Target, the restriction alleviation protein: MVEMDNLKPCPFCGGEVAIAEGGYRQTRWMYVTRGNKENRCNCYVIMESKTYNFDSSEKDKEKIKADLIEAWNKRIYKS

Starting nanobody binder, numbered sequentially along the chain: DVQLVESGGGLVQPGGSLRLSCAASGFTSYDSTMGWFRQAPGKEREFIGAIIWYNNKEYYAVSEKGRFTISRDNSKNTLYLQMNSLRPEDTAVYYCAAREGSHNIDDINEYDYWGQGTLVTVSS

Predicted complex (target, then binder):
């Protein structure tokens, strides 16, 4: 599943990105990846969250998602 | 269309080694996963292991305990399965499979693209 909530576009190409979930056995993680639209990111940039257990609370998952979005949206530039 | 072609199967003696290859053609995105499954006669198809393409992380079934190694060619969409110390119970049709994303890597139902399989027979 690919999600786009509150994500800024890719800082390199301006293309659409989305959040997906990875998983193996009990371990899960979220990651920013290219989106599904025509203007999707073509840079193949990936940013992963920390891992969590498949049965983590929805509150914990929402915090991990929020932290990933915050990290992805952070921009450092010279004025 | 994505197409997967396995090769390298055959007859091998117990204790022997065999290397399987899986060449992918068509679309294989950076956010994809490729893996190996096998199906022994009379048994269900089972997960062996997989690689997530964007980070090159390898994941192996718990039952596989270091005899099999998955790898990829860095310059190609080619997946390998190195099988060592082969036993008669490893006799099976081996399948390469691919999917978008990395959700539930060991779930056979998440894999949309399959090769036709290559037979490995381990016998005296």
């Amino acid at each position: 599943m690919v999600e786009m909530d509150n994500l800024k576009p890719c800082p390199f190409c301006g293309g659409e990105v989305a959040i997906a979930e990875g998983g193996y056995r009990q371990t899960r993680w979220m990651y920013v990846t290219r989106g599904n639209k025509e203007n999707r990111c073509n840079c193949y940039v990936i940013m992963e969250s920390k891992t969590y257990n498949f049965d983590s609370s929805e509150k914990d998952k929402e915090k991990i998602k929020a932290d990933l979005i915050e990290a992805w949206n952070k921009r450092i530039y010279k004025s | 269309d994505v197409q997967l072609v396995e090769s390298g199967g055959g007859l091998v003696q117990p204790g022997g080694s065999l290397r399987l290859s899986c060449a992918a053609s068509g679309f294989t995105s950076y956010d994809s996963t490729m893996g190996w499954f096998r199906q022994a006669p009379g048994k269900e198809r089972e997960f062996i292991g997989a690689i997530i393409w964007y980070n090159n992380k390898e994941y192996y079934a718990v039952s596989e305990k270091g005899r099999f190694t998955i790898s990829r060619d860095n310059s190609k969409n080619t997946l390998y399965l190195q099988m060592n110390s082969l036993r008669p119970e490893d006799t099976a049709v081996y399948y390469c499979a691919a999917r978008e994303g990395s959700h539930n890597i060991d779930d056979i139902n998440e894999y949309d693209y399959w090769g036709q399989g290559t037979l490995v027979t381990v016998s005296s």

All structures and binding outcomes here are computed predictions, not measurements.

## Design 1: S102G and N104H

Are the binder mutations S102G and N104H, in CDR3, bad news for binding?

Result: Yes, the prediction is far worse. Originally, both residues form backbone hydrogen bonds with target G23, while the serine bonds to target Y31 and the asparagine to target R28. The variant cannot be placed reliably, and neither mutation can be blamed alone. The starting binder remains the parent sequence, the best so far, on which the next design is built.

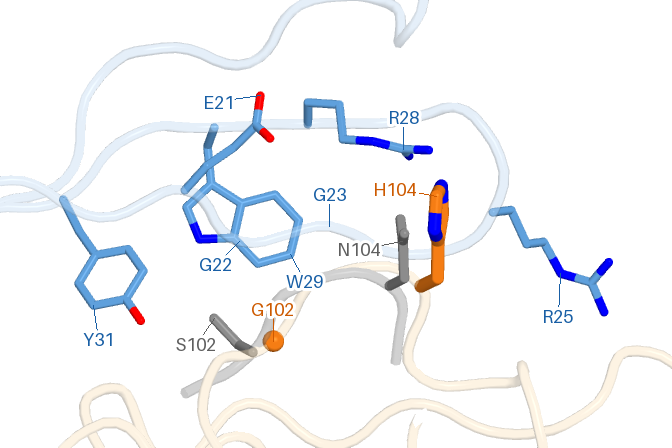
S102G and N104H near target G23, R28 and Y31, with old side chains gray, new ones orange and target residues blue. Dashes in these pictures mark polar contacts in a single prediction; the text counts only contacts that most of the models share.

## Design 2: F27L and S29A

Is the CDR1 pair F27L and S29A an upgrade over the parent sequence?

Result: No, it is a predicted downgrade. Both original residues graze target R34; the alanine still does, but the leucine has no stable contact. Binder Y30 gains contacts with target V45, while hydrogen bonds from binder D31 to target T33 and binder H103 to target E21 disappear, suggesting that the loops shift.

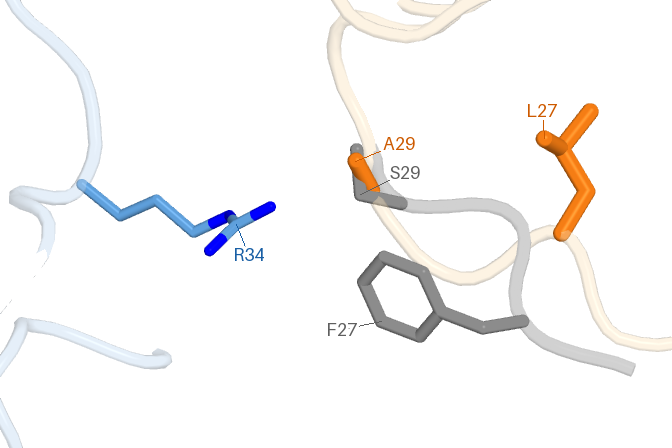
F27L and S29A beside target R34.

## Design 3: Y30S and N55R

How do Y30S in CDR1 and N55R in CDR2 change affinity?

Result: Predicted affinity is about the same, and the parent sequence stays. The smaller serine keeps contact with target Y44 but loses target I46. The arginine rests against target W29 and forms a salt bridge with target E48, which the asparagine only brushes. Gain and loss may cancel.

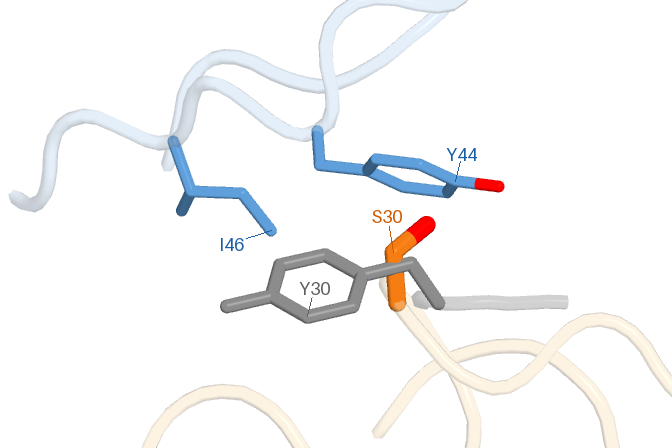
Y30S beside target Y44 and I46.

## Design 4: Y30T and D31T

Do Y30T and D31T in CDR1 make the association less stable?

Result: Yes, it is predicted to be far less stable. In the parent sequence, Y30 lies against target Y44 and I46, and D31 hydrogen-bonds to target Y31 and T33. Threonines may be too short for these roles, but the variant yields no dependable binding geometry to confirm that.

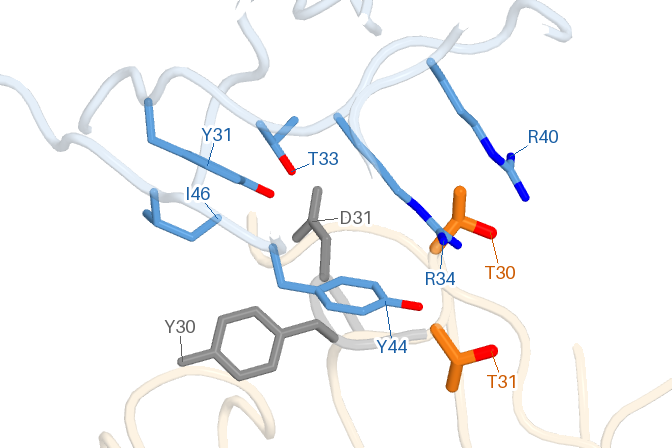
Y30T and D31T laid onto the parent sequence's pose, near target Y31, T33, Y44 and I46.

## Design 5: Y54I

Will the target be bound less tightly after Y54I in CDR2?

Result: Yes, weaker binding is expected. The tyrosine hydrogen-bonds to target W29 and E48 and nestles against target Y31, I46 and E48. Isoleucine offers only nonpolar contact with target Y44 and I46. New contacts elsewhere, including a salt bridge from binder K57 to target E48, apparently cannot replace the ring and its hydroxyl.

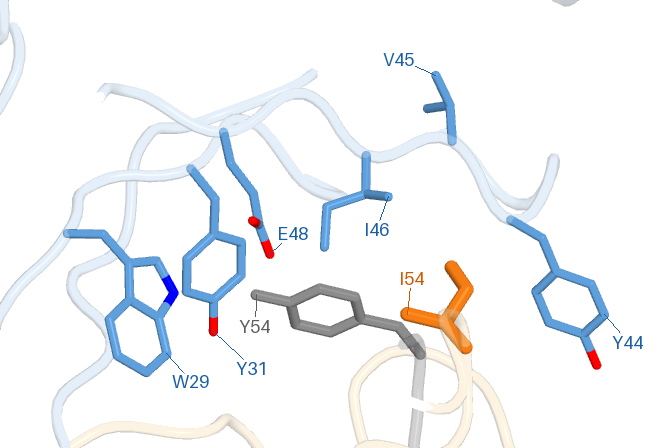
Y54I among target W29, Y31, Y44, I46 and E48.

## Design 6: G101M and H103K

Is it true that the CDR3 variant with G101M and H103K binds more poorly than the parent sequence?

Result: Yes, modelled binding is poorer. The glycine only skims target Y31, whereas methionine reaches target M1 and T33. At binder position 103, a hydrogen bond to target E21 gives way to a backbone bond with target G23. Binder D31 loses its contacts with target Y31, and binder Y54 its bond to target W29, so the longer side chains may unsettle neighboring loops.

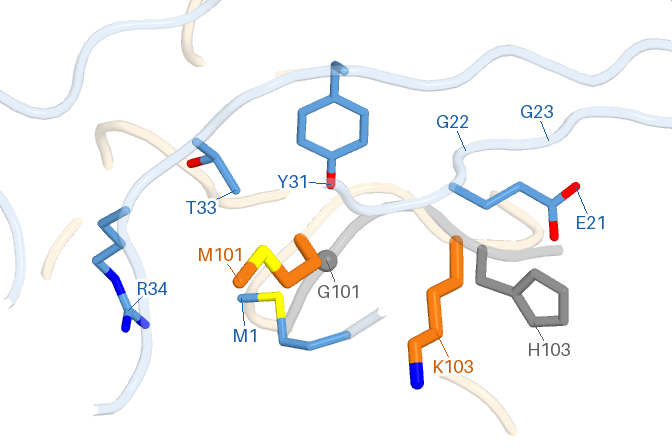
G101M and H103K near target M1, E21, G23 and T33.

## Design 7: S102H

Is S102H in CDR3 bad news for binding?

Result: Yes, predicted binding weakens. Histidine keeps the backbone bond with target G23 but leans on target Y31 instead of hydrogen-bonding to it. Again, binder D31 loses target Y31 and binder Y54 loses its bond to target W29. A ring here probably crowds the site.

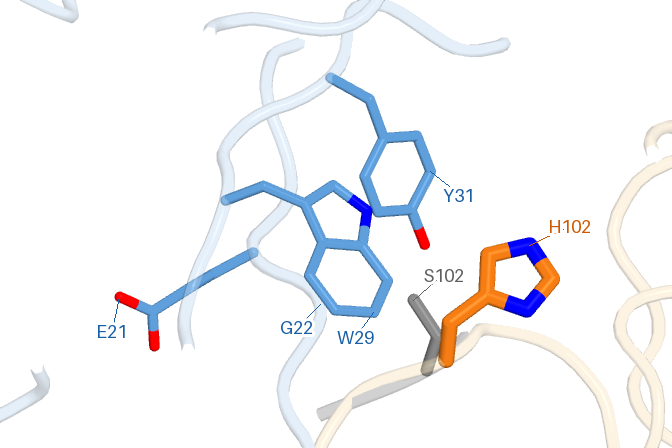
S102H beside target W29 and Y31.

## Design 8: D31Y and Y59A

Are D31Y in CDR1 and Y59A in CDR2 an upgrade?

Result: No, they are a large predicted downgrade. They remove the aspartate that bonds to target Y31 and T33 and a ring that rests on target Y24. Either loss could matter, but no trustworthy complex emerges to show the new contacts.

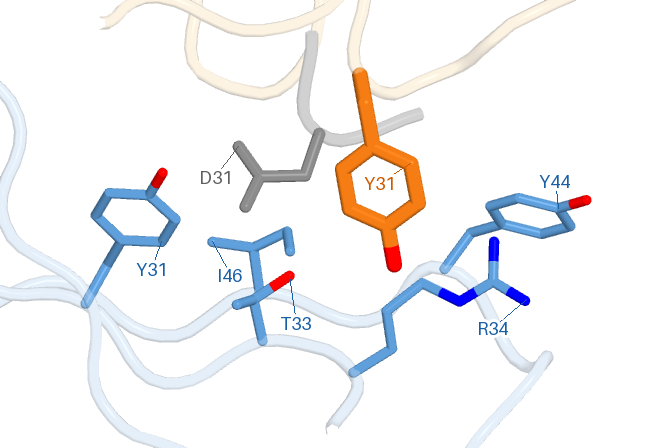
Binder D31Y near target Y31, T33 and R34.

## Design 9: S29N and N104D

How do S29N in CDR1 and N104D in CDR3 change affinity?

Result: They are predicted to raise it, and both enter the parent sequence. Binder position 29 grazes target R34 before and after. Binder position 104 keeps its backbone bond with target G23, while its hydrogen bond to target R28 becomes a salt bridge. That charge pairing is a plausible cause, though the mutations are not tested separately. The gain comes despite binder H103 losing its bond to target E21.

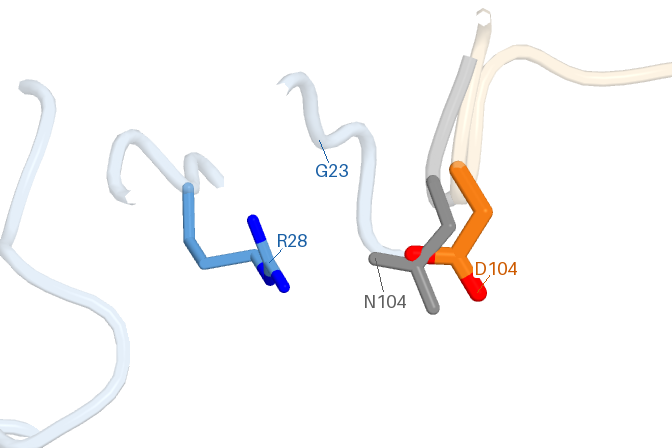
N104D beside target G23 and R28.

## Design 10: S102T

Does S102T in CDR3 make the association less stable?

Result: No, the modelled association becomes more stable, and S102T is carried forward. Threonine keeps serine's hydrogen bonds to target G23 and Y31 and adds packing against that tyrosine. Its extra methyl group seems to fill space without sacrificing the hydroxyl, although the salt bridge from binder D104 to target R28 drops out.

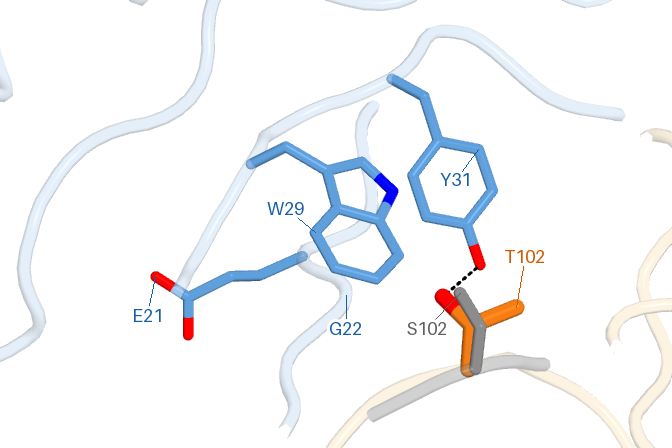
S102T beside target W29 and Y31.

## Design 11: D31L

Will the target be bound less tightly after D31L in CDR1?

Result: Yes, far less tightly, by prediction. The aspartate both touches and hydrogen-bonds to target Y31 and T33; leucine makes no lasting contact. Binder Y54 and T102 also stop packing against target Y31, and a new salt bridge from binder E100 to target R34 does not compensate. This spot appears to need a compact hydrogen-bond acceptor.

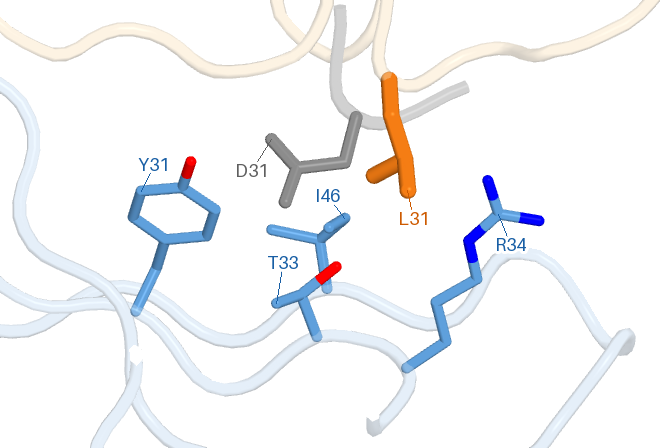
Binder D31L near target Y31, T33 and R34.

## Design 12: G101R

Is it true that G101R in CDR3 gives poorer binding than the parent sequence?

Result: No, computed binding is comparable, and the mutation is not kept. Where glycine just skims target Y31, arginine hydrogen-bonds to target N36 and the backbone of target R34. The cost of ordering a long, charged side chain may offset these bonds.

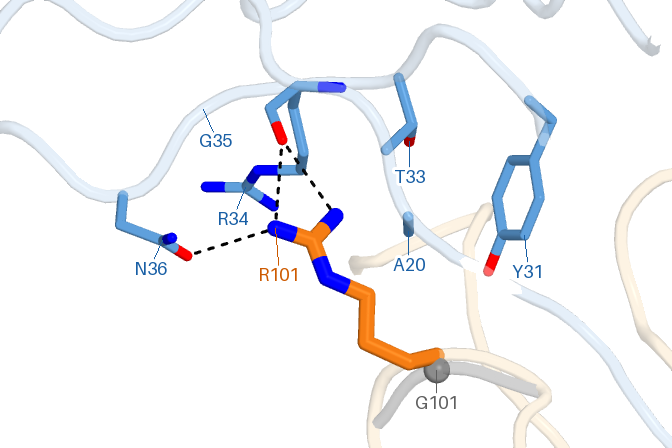
G101R near target Y31, R34 and N36.

## Design 13: N29Y and N55H

Are N29Y in CDR1 and N55H in CDR2 bad news for binding?

Result: Yes, predicted binding falls sharply. The tyrosine loses asparagine's light touch on target R34. The histidine turns a glancing contact with target E48 into a hydrogen bond and packs against target W29 and E48. However, binder D31 and T102 each lose a hydrogen bond to target Y31, which may contribute to the fall.

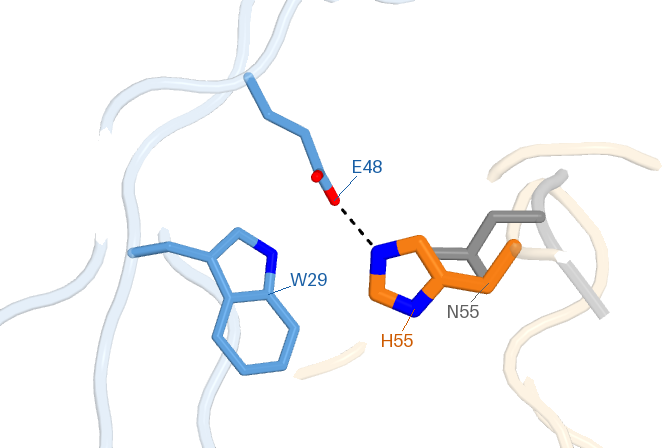
N55H beside target W29 and E48.

## Design 14: N29S and T102P

Are N29S in CDR1 and T102P in CDR3 an upgrade?

Result: No, they are a steep downgrade in the prediction. Binder position 29 still brushes target R34. Proline keeps the backbone bond with target G23 and presses against target G22, W29 and Y31, but it has neither a hydroxyl nor a backbone NH, and both hydrogen bonds to target Y31 vanish. Binder D31 also loses target T33. These losses probably outweigh the restored salt bridge from binder D104 to target R28.

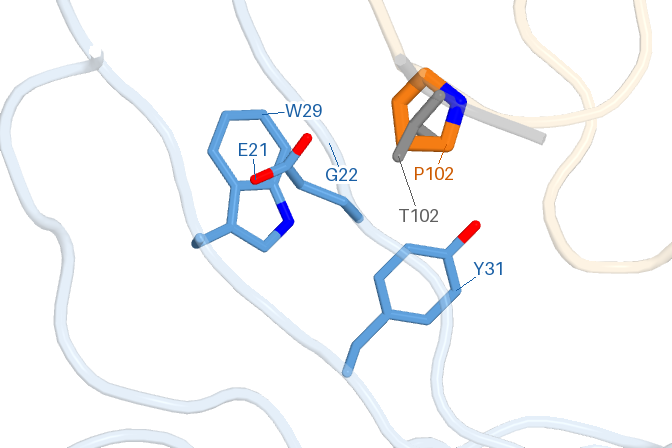
T102P among target G22, W29 and Y31.

## Design 15: N55V

How does N55V in CDR2 change affinity?

Result: It is expected to lower it greatly. The asparagine makes only marginal contact with target E48, and the valine variant has no reliable placement. The contacts do not explain so large an effect.

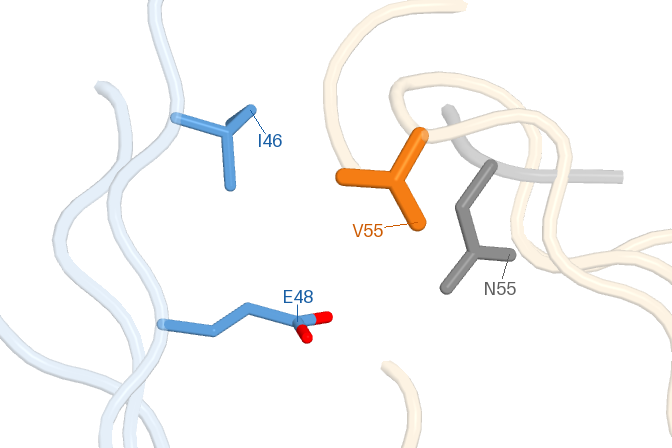
N55V near target I46 and E48.

## Design 16: R99L and G101R

Do R99L and G101R in CDR3 make the association less stable?

Result: No, it is predicted to be more stable, and both are kept. Unlike glycine, binder R101 lies against target A20, T33 and R34 and hydrogen-bonds to target N36 and the R34 backbone, despite the nearby like charge. Binder Y30 gains bonds to target T33 and R34, while binder D31 loses contact with target Y31. Binder position 99 has no stable target contact either way. Since G101R alone changes little, R99L probably helps indirectly, perhaps by reshaping the loop or reducing its positive charge.

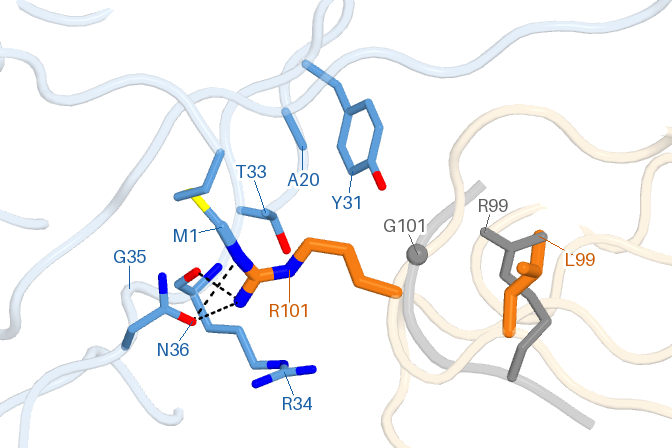
R99L and G101R with target A20, T33, R34 and N36.

## What this target wants

The best design carries S29N, R99L, G101R, S102T and N104D, and is predicted to bind far better than the starting nanobody.

Its sequence: DVQLVESGGGLVQPGGSLRLSCAASGFTNYDSTMGWFRQAPGKEREFIGAIIWYNNKEYYAVSEKGRFTISRDNSKNTLYLQMNSLRPEDTAVYYCAALERTHDIDDINEYDYWGQGTLVTVSS

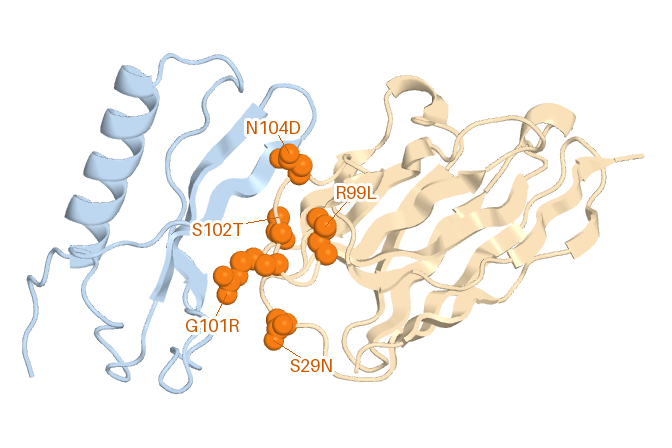
The whole final complex, with the target pale blue, the binder pale orange and side chains that differ from the start as orange spheres.

The predictions favor aromatic packing around a small polar center. Binder Y30 covers target Y44 to I46, binder I52 and Y54 engage target W29, with Y54 also reaching target Y31 and E48, and binder F47 and Y59 rest on target Y24. The CDR3 backbone pairs with target G23.

At the center, they favor aspartate at binder position 31, bonding to target T33, and threonine at binder position 102, beside target Y31. Aspartate at binder position 104 complements target R28, and arginine at binder position 101 is favored when accompanied by R99L.

They disfavor leucine at binder position 31, isoleucine at 54, valine at 55, and histidine or, less certainly, proline at 102. Added contacts alone do not ensure better predicted binding, because they often come with losses elsewhere in the interface.